Scientist: The surface in question is a mostly helical patch, edged by loops, on an anti-sigma factor antagonist from Spirochaetota. A nanobody covers it.

Target: MDNINIAKDVRPGCVLLTVTGAVSSYTYGEFESRVHGALKENHVVLDLSGVTAMSSSGLGVLISAYDEGLKYQRRLCILNPSESVRRAIELTGFSEMFTVIKSLDELD

Starting nanobody: EVQLVESGGGLVKPGGSLRLSCAASGFTFGILVMAWFRQAPGKEREFVSAIFSSGSTHYADSVKGRFTISRDNAKNSLYLQMNSLRAEDTAVYYCAALAPDPYSGRGEYRNVWGQGTLVTVSS

Colleague: All structures and binding changes here are computed, and none is confirmed by measurement. Numbering is sequential along each chain, not an antibody scheme. Mutations are in the binder, and each variant is compared with the best design so far, the reference.

Scientist: Binder S56 grazes target D67 and L70, while its CDR2 neighbour H58 rests on target M97. Is binding preserved, improved or reduced following S56N and H58Y?

Colleague: Improved, in the prediction, so both stay. N56 hydrogen-bonds to target D67 and meets L70, while Y58 still covers target M97. Either mutation could be responsible.

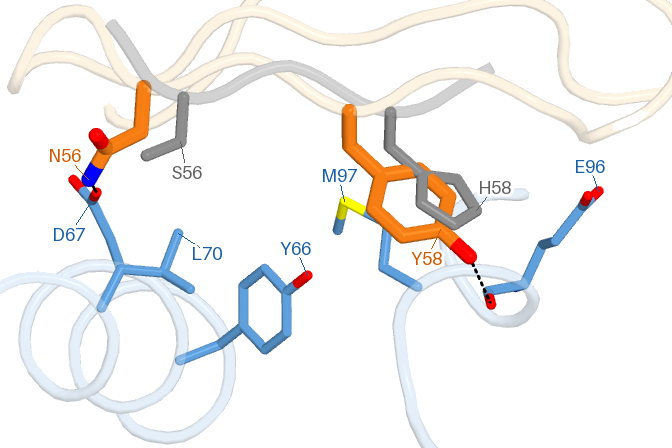
S56N and H58Y near target D67, L70 and M97, with old side chains gray, new ones orange and target residues blue. In every panel, a dashed line is a polar contact in that particular model; a bond that most other predictions lack is treated as absent in the text.

Scientist: In CDR3, L98 only brushes target I63 and F94. Is the L98F variant worse at binding?

Colleague: No, it is predicted to be better and becomes the reference. The ring lies against target L59, I63 and F94, probably filling hydrophobic space that leucine leaves open.

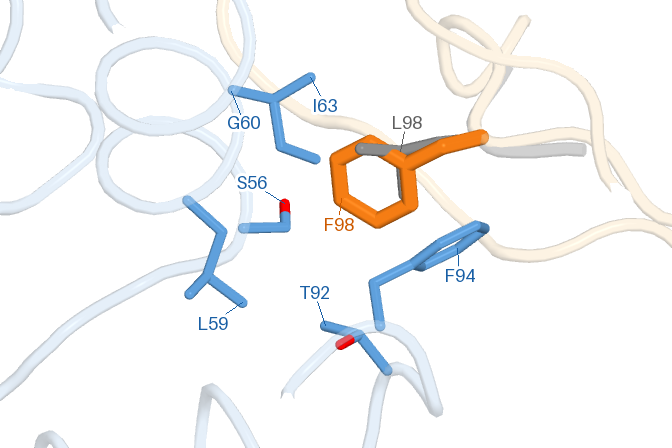
L98F beside target L59, I63 and F94.

Scientist: CDR3's E108 touches target S25 and hydrogen-bonds to target S56 and the S57 backbone. What does E108Q do?

Colleague: Nothing notable; modelled binding holds steady, and glutamate stays. Glutamine keeps only the S25 contact, suggesting that the charge and those bonds are dispensable.

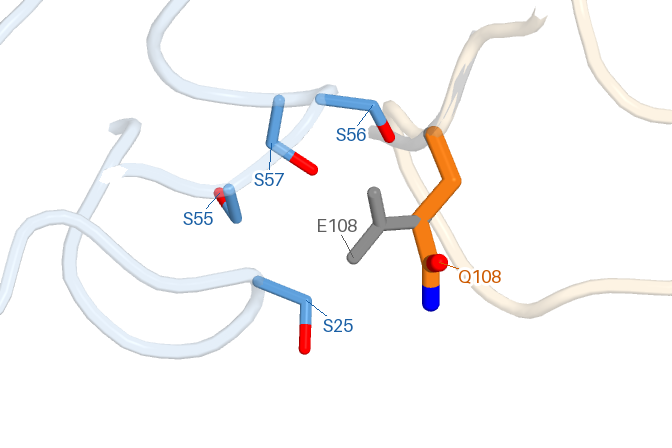
E108Q beside target S25, S56 and S57.

Scientist: CDR2's S54 hydrogen-bonds to target D67 through backbone and side chain, and CDR3's R106 skims target Y28. Which way do S54D and R106P shift affinity?

Colleague: Downward; predicted affinity drops, and neither is kept. D54 loses the side-chain bond and brings negative charge near target D67 and E68. Repulsion is plausible, though the proline, which grazes target S25, Y28 and S57, may contribute.

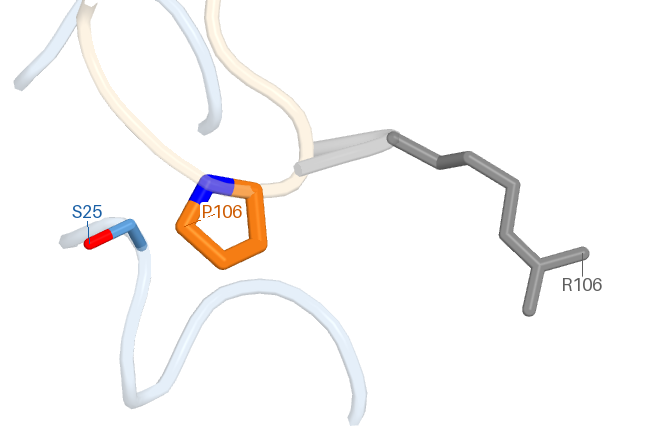
R106P near target S25, with the old binder laid onto the new pose.

Scientist: CDR3's Y109 lies against target S56 and G60, its backbone bonding to that serine. How does the Y109F variant bind?

Colleague: About as the reference does, by prediction, so tyrosine stays. Phenylalanine makes the same contacts, so the hydroxyl seems unnecessary.

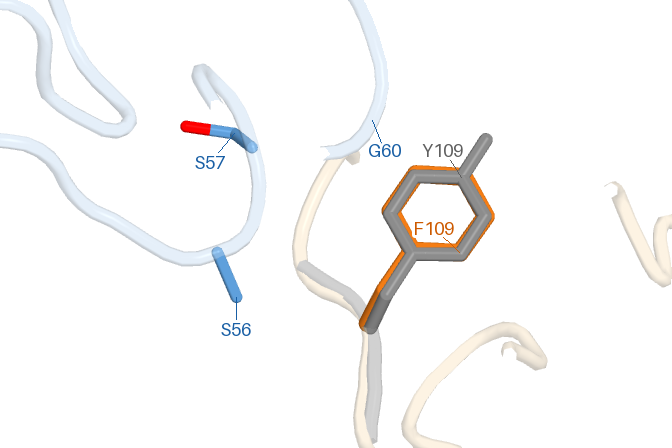
Y109F beside target S56 and G60.

Scientist: Is binding preserved, improved or reduced when Y109L replaces that same tyrosine?

Colleague: Greatly reduced, in the model. Leucine retains the contacts with target S56 but loses G60. Glycine has no side chain, and a broad ring probably covers the exposed helix better.

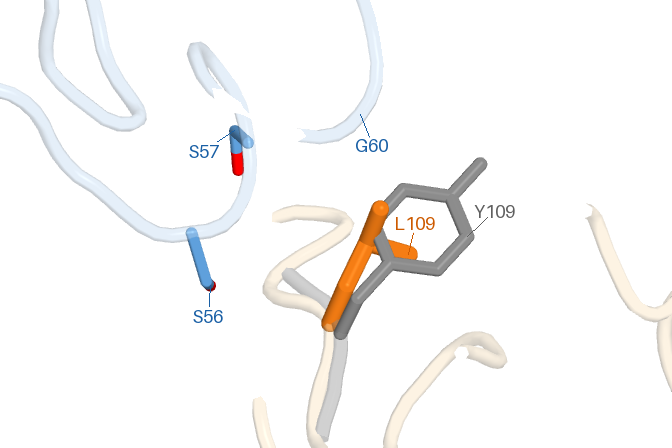
Y109L beside target S56 and G60.

Scientist: In CDR1, V33 contacts target I63 and F94. Is the V33Y variant worse than the reference?

Colleague: No, it is computed to be better and is carried forward. Tyrosine touches the same pair, perhaps filling the space more fully. Binder A50 and F52 now reach target F94, and binder S53 bonds to target D67, although binder A35 and N111 each give up a contact.

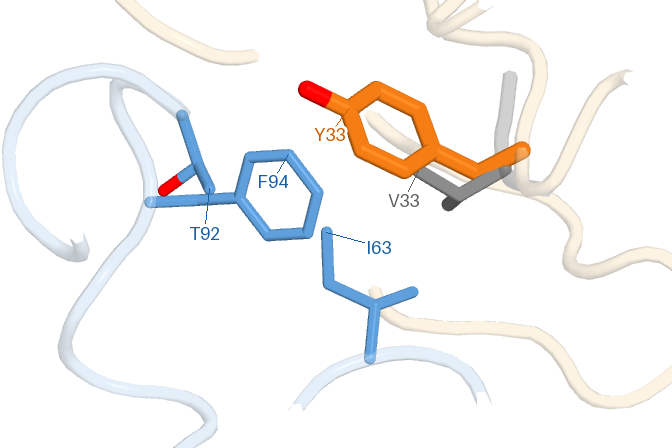
V33Y beside target I63 and F94.

Scientist: Binder E108 now touches target S25 and hydrogen-bonds to target S55, S56 and S57. What does E108F do?

Colleague: It sharply weakens predicted binding. Only the S25 contact survives at this position. Since glutamine sheds hydrogen bonds without penalty, the likelier problem is a bulky, nonpolar ring among polar serines.

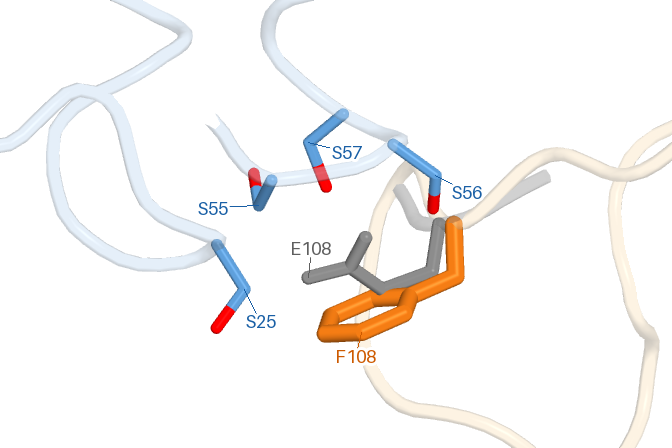
E108F beside target S25, S55, S56 and S57.

Scientist: CDR1's L32 sits on target G60 and I63, and binder S54 bonds to target D67. Predict how L32R with S54D shifts affinity.

Colleague: Downward; expected affinity drops steeply. The variant cannot be placed reliably, so its contacts are unknown. Arginine on a nonpolar patch and aspartate beside an acid could both hurt.

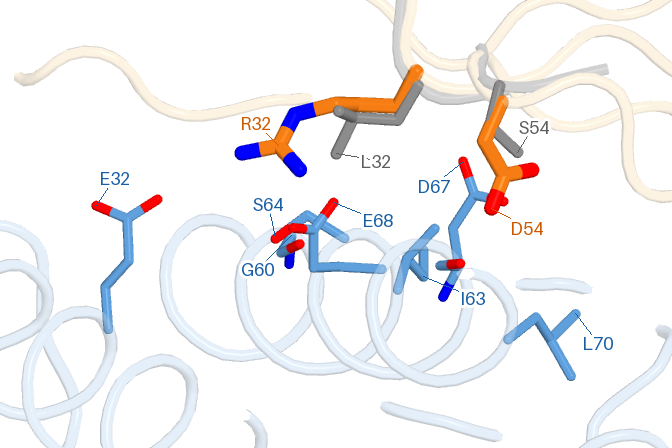
L32R and S54D laid onto the earlier design's pose, near target G60, I63 and D67.

Scientist: Binder E108 holds the target's serine cluster, and CDR3's N111 bonds to the backbone of target L91. How does a variant with E108F and N111F bind?

Colleague: Far more weakly than the reference, the model says. Both positions lose their hydrogen bonds, leaving F108 on target S25 and F111 on target T92. E108F alone is already very costly, so the effect of N111F is unclear.

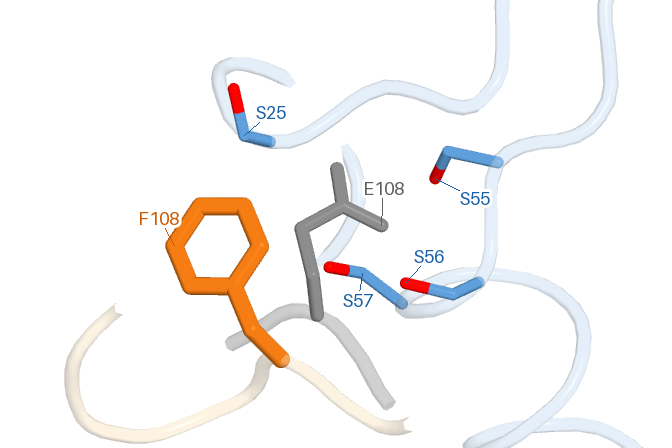
E108F in the double variant, near target S25, S55, S56 and S57.

Scientist: Binder Y33 rests against target I63 and F94. Is binding preserved, improved or reduced following Y33N?

Colleague: Much reduced, by prediction. Asparagine reaches only target I63, the binder shifts, and its F47 and F52 also lose target F94. Valine and tyrosine both offer nonpolar surface, which this spot appears to need.

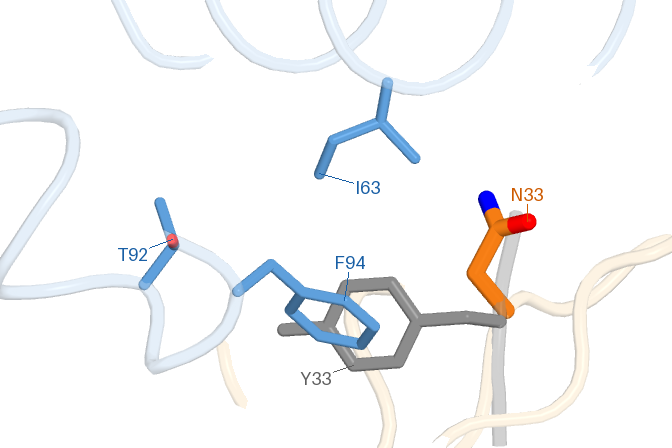
Y33N beside target I63 and F94.

Scientist: Binder N56 bonds to target D67 and touches L70, while binder N111 bonds to target L91. Is a variant with N56L and N111V worse?

Colleague: Yes, it is predicted to be far worse. Leucine keeps target L70 but cannot bond to D67, and valine finds no stable contact. Lost hydrogen bonds may explain it, though the two mutations cannot be separated.

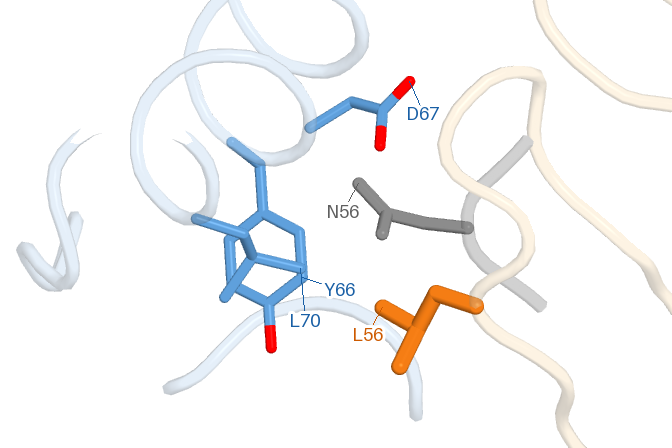
N56L beside target D67 and L70.

Scientist: Binder Y58 now lies across target F94, E96 and M97. What does Y58E do?

Colleague: It weakens computed binding. Glutamate keeps target F94 and bonds to Y66, but leaves E96 and M97, and binder E108 loses its bonds to the target backbone. The new bond apparently cannot replace the ring's packing.

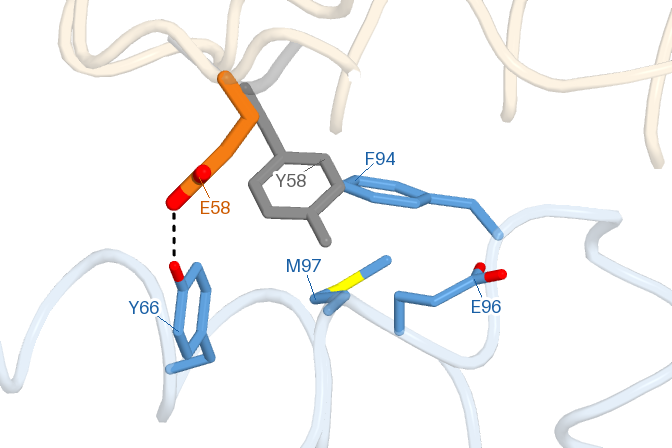
Y58E among target Y66, F94, E96 and M97.

Scientist: CDR2's F52 nestles among target I63, Y66, D67, F94 and M97, and binder Y109 covers target S56 and G60. Which way do F52K and Y109A move affinity?

Colleague: Far downward, in the prediction. No trustworthy arrangement emerges, so contacts cannot explain it. Removing two rings plausibly strips away too much packing.

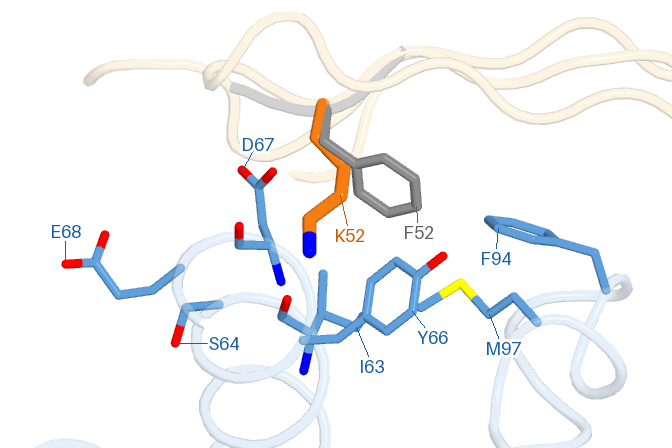
F52K laid onto the earlier design's pose, near target I63, Y66, F94 and M97.

Scientist: And with F52L alone in that pocket, how does the variant bind?

Colleague: More weakly than the reference, as modelled. Leucine touches only target D67, so being hydrophobic seems insufficient without the ring's reach.

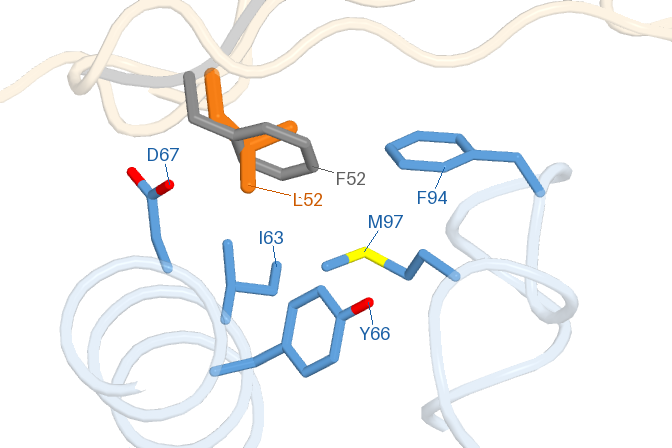
F52L among target I63, Y66, D67, F94 and M97.

Scientist: Binder R106 now leans on target S25 and Y26. Is binding preserved, improved or reduced following R106F?

Colleague: Preserved, by prediction, and arginine stays. Phenylalanine meets target Y28 instead, perhaps an even trade.

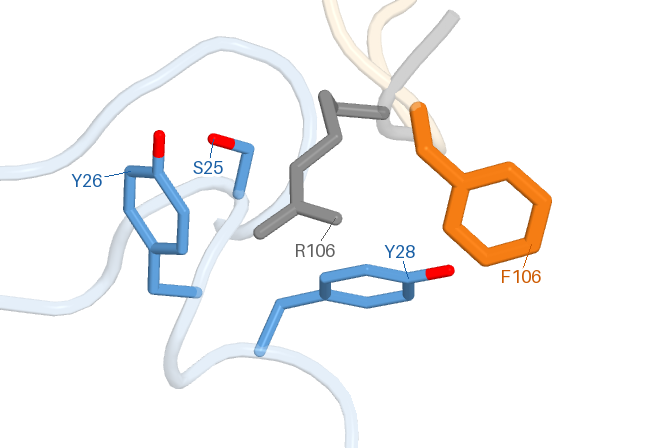
R106F near target S25, Y26 and Y28.

Scientist: Which design is best overall?

Colleague: The one carrying V33Y, S56N, H58Y and L98F. It is predicted to bind far better than the start, with a confidently modelled interface.

Final nanobody: EVQLVESGGGLVKPGGSLRLSCAASGFTFGILYMAWFRQAPGKEREFVSAIFSSGNTYYADSVKGRFTISRDNAKNSLYLQMNSLRAEDTAVYYCAAFAPDPYSGRGEYRNVWGQGTLVTVSS

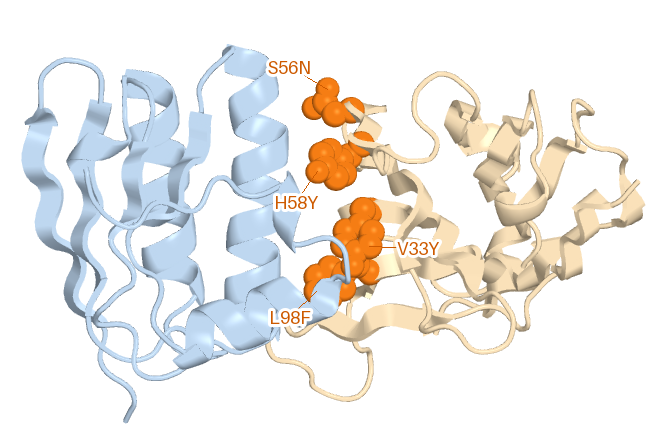
The final complex, with the target pale blue, the binder pale orange and the changed side chains as orange spheres.

Scientist: What does this target want from a binder?

Colleague: The predictions favor aromatic rings at binder positions 33, 52, 58 and 98, covering the hydrophobic patch around target I63, F94 and M97. Another ring at 109, tyrosine or phenylalanine, suits target G60. Around target D67, they favor neutral hydrogen-bond donors, such as binder S53, S54 and N56. Binder position 108 accepts glutamate or glutamine, and 106 accepts arginine or phenylalanine.

They argue against leucine in place of the rings at 52, 98 or 109, asparagine at 33, glutamate at 58 and phenylalanine at 108. Charge at binder 32 or 54 and nonpolar residues at 56 or 111 also look risky, though that evidence comes only from paired mutations.